# Refining a minibinder against a DUF1828 protein

The starting design is an 83-residue helical minibinder that rests against a DUF1828 domain-containing protein from Bacillota.

Target sequence: MMELFAKRMTWELDNDKGLSCLFFEWEDGYFTLSRKTGADALRLEMNDPANGQLIDPDCFEYALDNTRFRLNIVRNNRKVLRYLEEHHINTELYGEIVLHYTPLSKPQLETLSAVVLRLFFGELLF

Starting design: PITIIEVLEKIIIFLQNSPNPVIRDIKEKLKEVIEILKKNPNKDPEVIEKIKKLIKEIIKELEQLPGFMVIIMILRRILRKLQ

Here is the predicted structure of the unmutated complex.
């Protein structure tokens, strides 16, 4: 499990490069979640582009509130376990991540929630 | 791109691992909404009001639990679409 305390946090929905993304930065590292418009997988990246992996968002559970974002791989699901093995997912790095941040205002949480929605559910037809 | 029924099905899968009896009630209501939507492809006003009532009940239950802001946002978006 990684507990990380953000010094800086930014998020974007459909930016000018066709990405929706979350970026968390601390003194000597960073964590990014991103998804290209139309894609069906998340890119997770921790501290080094070489750690980047594309992972099916259905492999994760998550919880989001105004001070914390928790993200963990679902380990009690056979489809997920097979996916992790077949795609050589780095579960030491991405297995469980808890990101702490300065309390968000209601509008900030709403816009962050919209990005998280896009990252895990993709484009809604409604 | 993902439809309303597909999103509701994904929410049920997301909730499948919870032993919480409130979550079980939410899953049953979600299944009921899906069945009603499948049986009534036209926008019969009486059917739409029934679906809206169920979704509002689900939101009230989820609001009492931590961590479901994204799912609540999705359900509110569905309510607006069903107008």

The binder's fourth helix lays M69, V70, M73 and I74 against a target helix running through L109, S113, L117 and F121. Farther along, binder residues R77, I78 and K81 gather around the target's last residue, F126. The binder's first helix meets the same phenylalanine through I4 and V7, forms a salt bridge from K10 to the target's D58, and sets F14 against the target strand at E61 and Y62. At the binder's N-terminus, I2 pairs its backbone with the target's tail.

Every structure and every effect on binding here is a computational prediction, not a measurement. Each candidate carries edits to the binder and is compared with the reference, the best design so far.

## 1. V70→I

The predicted affinity with V70→I trails that of the reference by a wide margin. In the reference, the valine nestles among the target's Y62, S113, V116 and L117. With isoleucine, no reliable binding mode emerges, which suggests that this pocket has little room for even one more carbon.

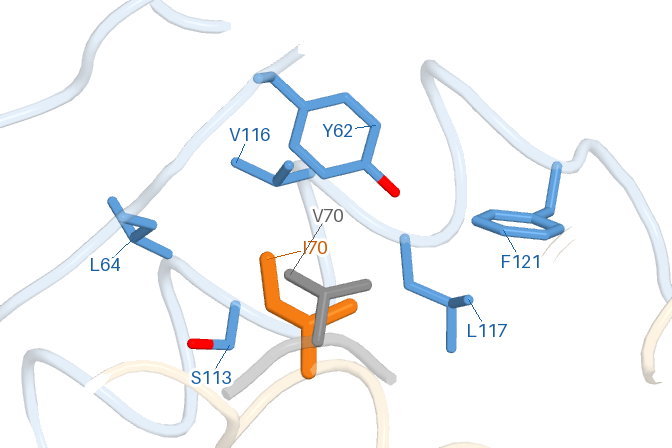
V70→I near the target's Y62, V116 and L117, with the old side chain gray, the new one orange and target residues blue. Throughout, dashed lines are the polar contacts of just the one model drawn; the discussion ignores those that don't recur across predictions.

## 2. P1→W/V70→Y

I'd call P1→W/V70→Y a heavy loser for predicted binding. The original proline leans on the target's L125, but the candidate cannot be placed with any certainty. Crowding at position 70 would fit the previous result, although the tryptophan may share the blame.

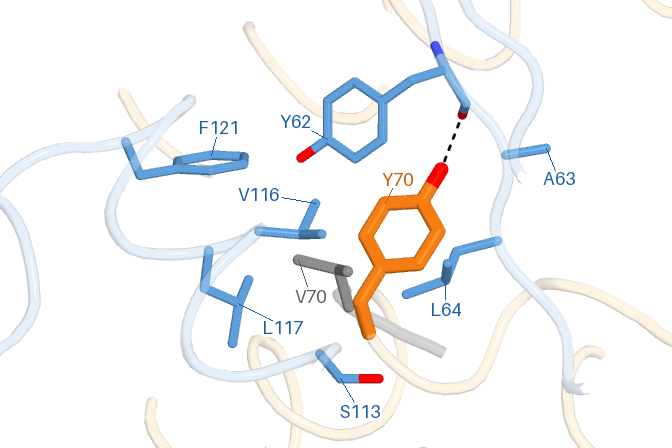
V70→Y with the target's Y62, L64, V116 and L117.

## 3. R77→S/K81→I

Engineered into the reference, R77→S/K81→I sharply loosens modelled binding and leaves the arrangement of the complex uncertain. Both original side chains lie against the target's F126, and the arginine also touches L124 and hydrogen-bonds to the F126 backbone. Serine is probably too short to do that work, but the edits are not separated here.

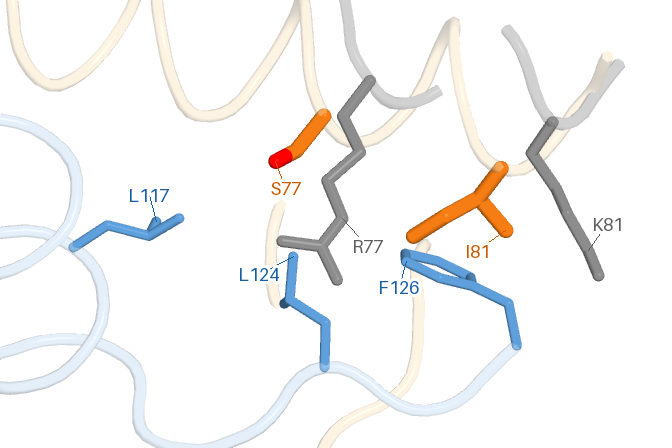
R77→S/K81→I beside the target's L124 and F126.

## 4. K81→L

K81→L probably leaves the binder holding the target less tightly, the prediction says. Lysine's long chain lies along the target's F126, whereas leucine only grazes it, and the binder's M73 also loses the target's E110. Greater hydrophobicity seems of little use if the side chain misses its partner.

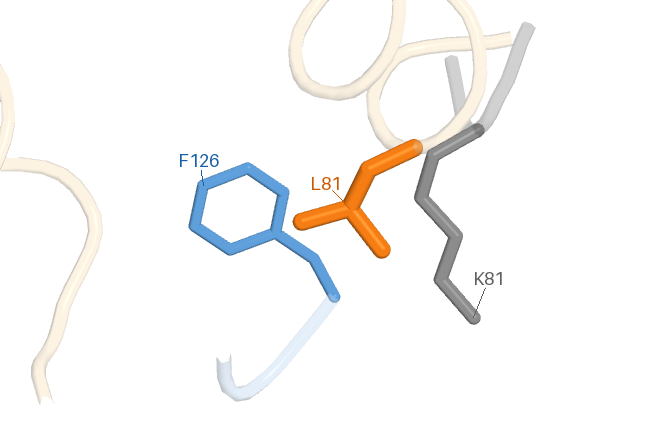
K81→L next to the target's F126.

## 5. R77→Y

The computed affinity with R77→Y falls far below that of the reference, and no dependable complex is found. This time the arginine is replaced alone. A rigid ring apparently cannot stand in for a flexible chain that both covers the target's L124 and F126 and donates a hydrogen bond to the F126 backbone.

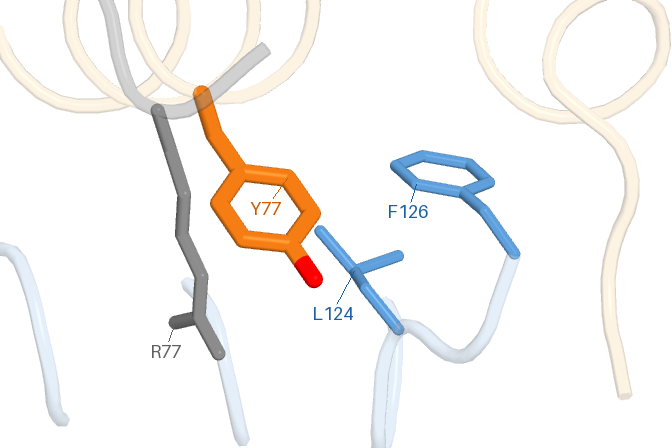
R77→Y with the target's L124 and F126.

## 6. I74→Y

I'd call I74→Y a major loss for predicted binding. Isoleucine fits against the target's L117 and F121, while the tyrosine candidate has no convincing placement. The ring may simply be too large for the space between the helices.

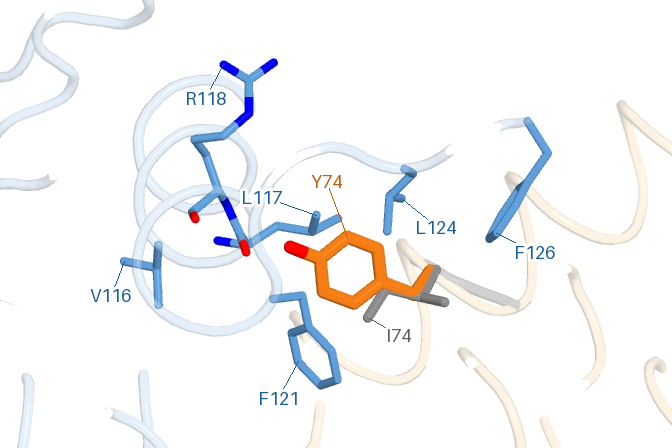
I74→Y laid onto the earlier design's pose, near the target's L117, F121 and L124.

## 7. K81→Y

Introduced into the reference, K81→Y tightens predicted binding. The partner is still the target's F126, but a broad aromatic face now meets it, plausibly covering the phenylalanine better than lysine or leucine can. This candidate becomes the reference.

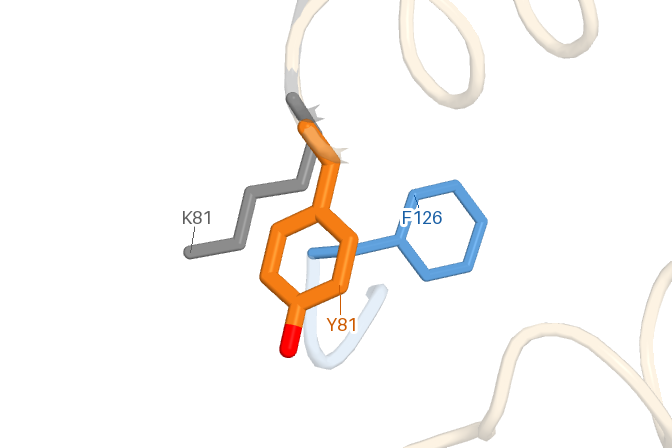
K81→Y alongside the target's F126.

## 8. I78→V

I78→V is expected to leave the binder holding the target about as tightly. Valine keeps the contact with the target's F126, so isoleucine's extra carbon seems dispensable. With no gain, I78 stays.

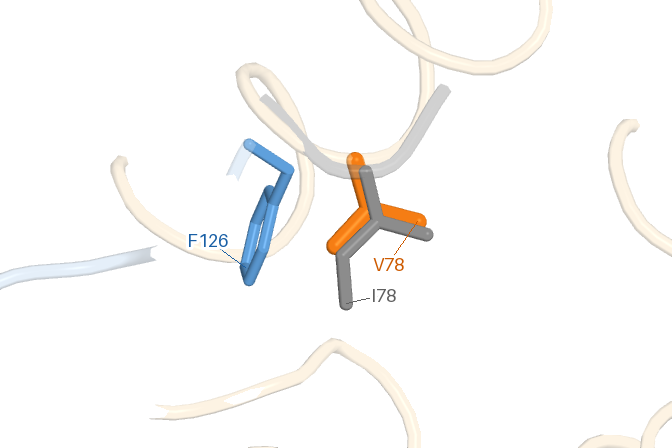
I78→V and the target's F126.

## 9. F14→N

The modelled affinity with F14→N exceeds that of the reference. Phenylalanine lies across the target's E61 and Y62, and the smaller asparagine touches just Y62. New contacts appear elsewhere: binder residues I11, N17 and V70 reach the target's F121, E61 and L64, respectively. Removing the ring may let the binder settle more closely. The edit is carried forward.

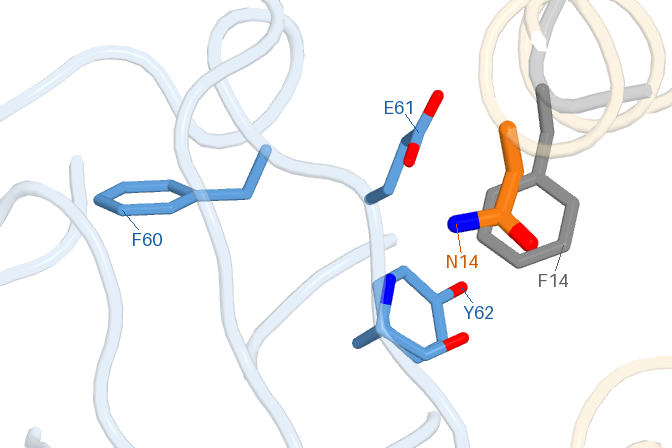
F14→N by the target's F60, E61 and Y62.

## 10. I2→L

I'd call I2→L a winner for predicted binding. Both residues touch the target's F121 and L124 and form backbone hydrogen bonds with E123 and L125, so the contacts do not explain the gain. Moving the branch one carbon outward might improve the fit. L2 joins the reference.

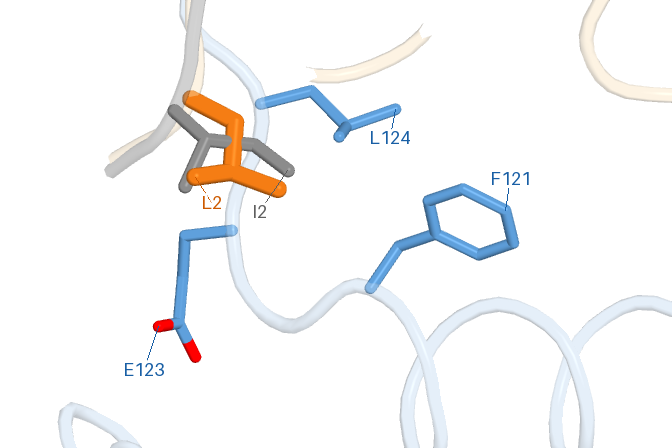
I2→L among the target's F121, E123 and L124.

## 11. P1→S/N14→Q/N17→R

Built into the reference, P1→S/N14→Q/N17→R loosens computed binding. Glutamine hydrogen-bonds to the target backbone at F60 and Y62, and arginine trades a hydrogen bond with the target's N76 for a salt bridge with E61. The binder's R77 also gains a bond to the target's L124 backbone.

At the N-terminus, however, serine lacks proline's contact with the target's E123, and the binder's L2 loses both its backbone pairing and its hold on L124. That loosening may outweigh the new polar contacts, though no single edit can be blamed.

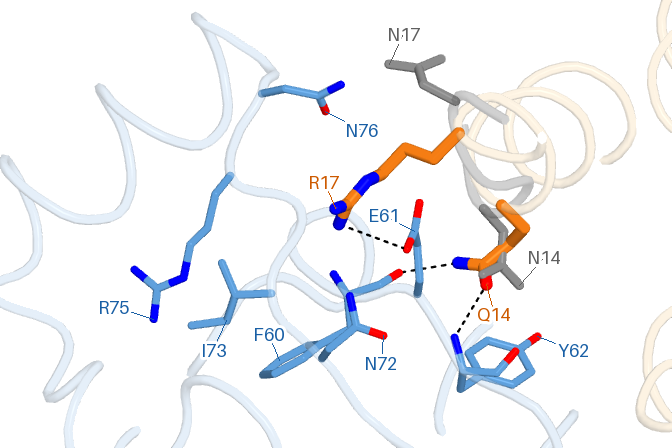
N14→Q and N17→R near the target's F60, E61, Y62 and N76.

## 12. L2→P

L2→P is predicted to leave the binder holding the target far less tightly. Proline still touches the target's L124, but the F121 contact and the backbone bonds to E123 and L125 disappear, along with some contacts elsewhere. Proline has no amide hydrogen to donate, which likely makes it a poor partner for backbone pairing.

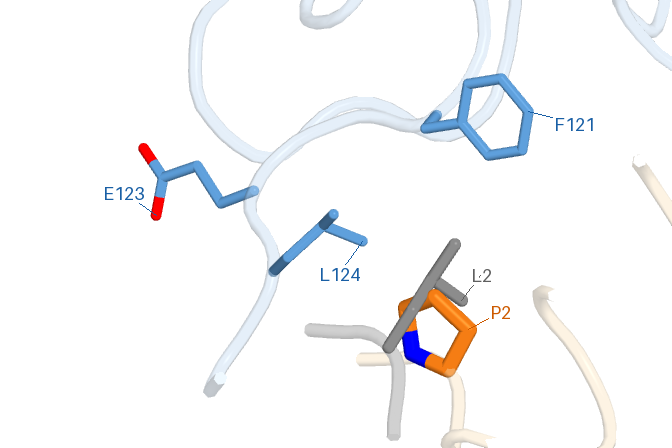
L2→P with the target's F121, E123 and L124.

## 13. P66→E

The predicted affinity with P66→E roughly equals that of the reference. This loop proline has no lasting contact with the target. Glutamate brings a like charge near the target's D65, and the binder's V70 loses the target's L64, yet neither appears to cost much. P66 is retained.

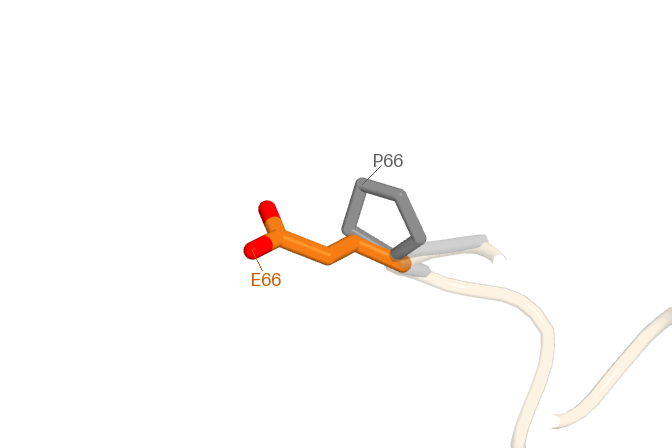
P66→E, with no target residue close enough to be drawn.

## 14. L2→M/M73→Q/I74→K

I'd call L2→M/M73→Q/I74→K a severe loss for modelled binding, with no trustworthy arrangement of the complex. In the reference, M73 and I74 both cover the target's L117, while L2 and I74 share F121 and L124. Burying lysine's charge in this oily patch could be costly, but the edits cannot be judged individually.

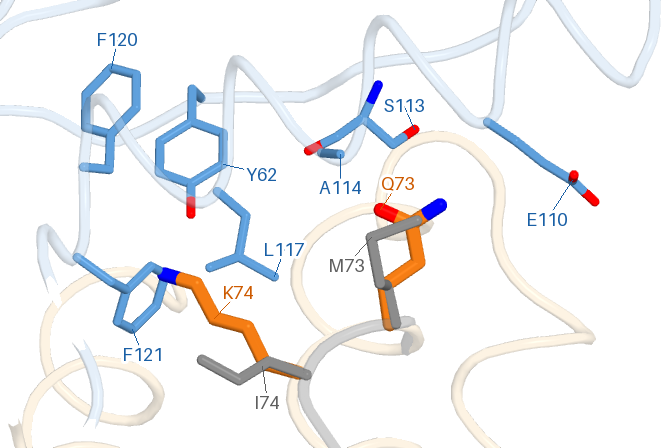
M73→Q and I74→K laid onto the earlier design's pose, near the target's S113, L117 and F121.

## 15. Q16→P/Y81→Q

Added to the reference, Q16→P/Y81→Q weakens predicted binding. Position 16 only brushes the target's E61 either way, and Q81 still meets F126. The binder's N17 swaps its bond to the target's N76 for a backbone bond to E61, and I74 loses the target's L124. Giving up the aromatic ring is a plausible cause, as is placing proline in the first helix.

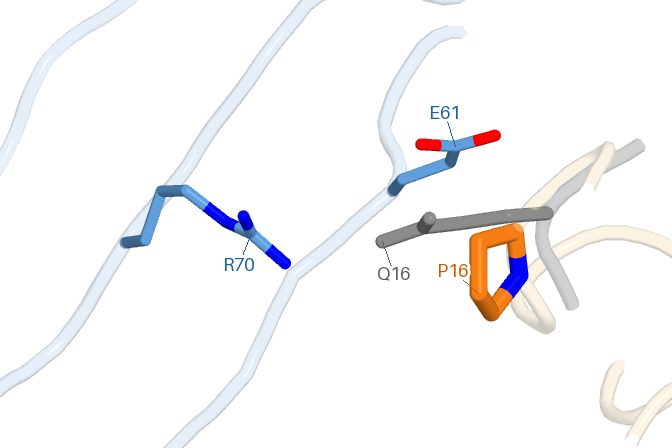
Q16→P near the target's E61 and R70.

## 16. L2→Y

L2→Y is expected to leave the binder much less tightly bound. Tyrosine preserves the backbone bonds and the contact with the target's F121, but neither it nor the binder's I74 reaches the target's L124. Backbone pairing alone seems insufficient, and the side chain probably has to suit the hydrophobic niche as well.

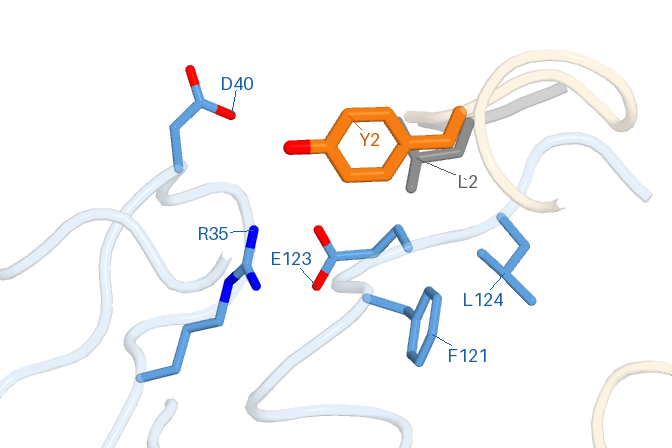
L2→Y with the target's F121, E123 and L124.

## 17. N17→H/M73→Y

The computed affinity with N17→H/M73→Y surpasses that of the reference. Histidine gives up the hydrogen bond to the target's N76 and only skims that residue and E61. Tyrosine takes over methionine's partners on the target: E110, S113, A114 and L117.

The binder's M69 now touches the target's L64 and pairs with its backbone, while N14, V70 and I74 lose the target's Y62, S113 and L124, respectively. The new pairing may account for the gain, but neither edit is tested alone. Both enter the reference.

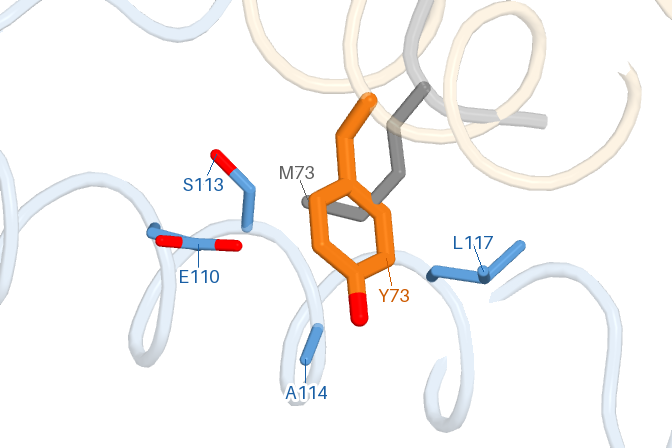
M73→Y against the target's E110, S113, A114 and L117.

## 18. I13→K/S18→N/I74→A

I'd call I13→K/S18→N/I74→A a winner for predicted binding. Position 13, previously without a steady partner, now forms a salt bridge with the target's D58. Position 18 stays out of regular contact, and alanine keeps the target's L117 while releasing F121. The binder's N14 also gains a hydrogen bond to the target's Y62. The polar contacts are an appealing explanation, but the credit belongs to the set, which is carried forward whole.

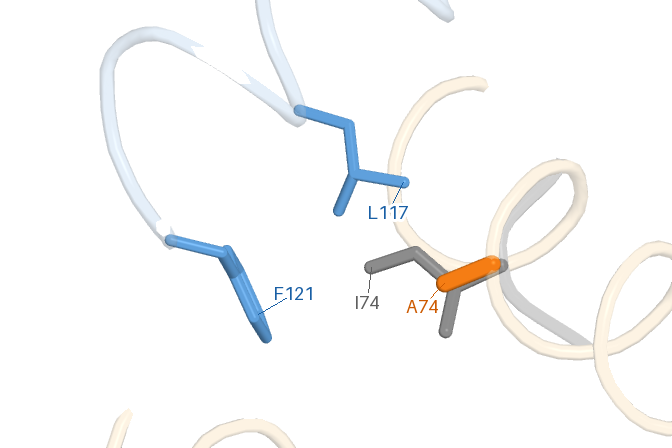
I74→A beside the target's L117 and F121.

## 19. Y73→S

Engineered into the reference, Y73→S roughly preserves modelled binding. Serine touches only the target's S113, giving up E110, A114 and L117. The contacts do not explain why so much can go, but the ring is apparently not essential in this setting. The reference keeps Y73.

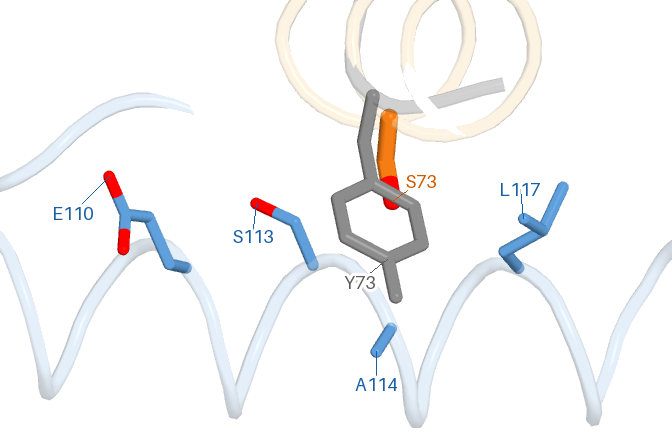
Y73→S with the target's E110, S113, A114 and L117.

## What this target wants

The best design overall is candidate 18, which carries I2→L/I13→K/F14→N/N17→H/S18→N/M73→Y/I74→A/K81→Y. Its predicted binding is far better than the starting design's, and its interface is modelled with confidence.

Final design: PLTIIEVLEKIIKNLQHNPNPVIRDIKEKLKEVIEILKKNPNKDPEVIEKIKKLIKEIIKELEQLPGFMVIIYALRRILRYLQ

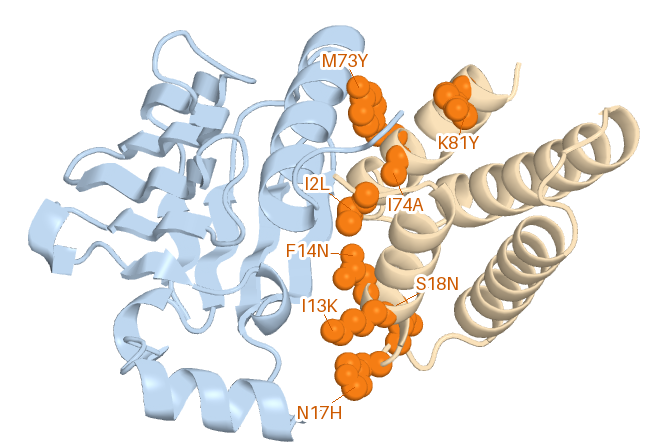
The whole final complex, with the target pale blue, the binder pale orange and side chains that differ from the start shown as orange spheres.

The predictions favor a close hold on the target's C-terminal tail. Binder position 2 does best with leucine, which fits against the target's F121 and L124 while its backbone pairs with E123 and L125. Around the target's F126, the binder benefits from arginine at 77 and tyrosine at 81, with isoleucine or valine at 78 and support from I4 and V7.

Against the target's helix, the predictions favor compact nonpolar side chains: valine at binder position 70, and isoleucine or, in the final combination, alanine at 74. Position 73 is more forgiving, and the binder's M69 pairs with the target strand at L64. Toward the target's D58 and Y62, the favored binder surface is polar, with lysines at 10 and 13 and asparagine at 14.

The changes to avoid, by these predictions, are added bulk at binder positions 70 and 74, proline or tyrosine at 2, leucine at 81, and loss of the arginine at 77.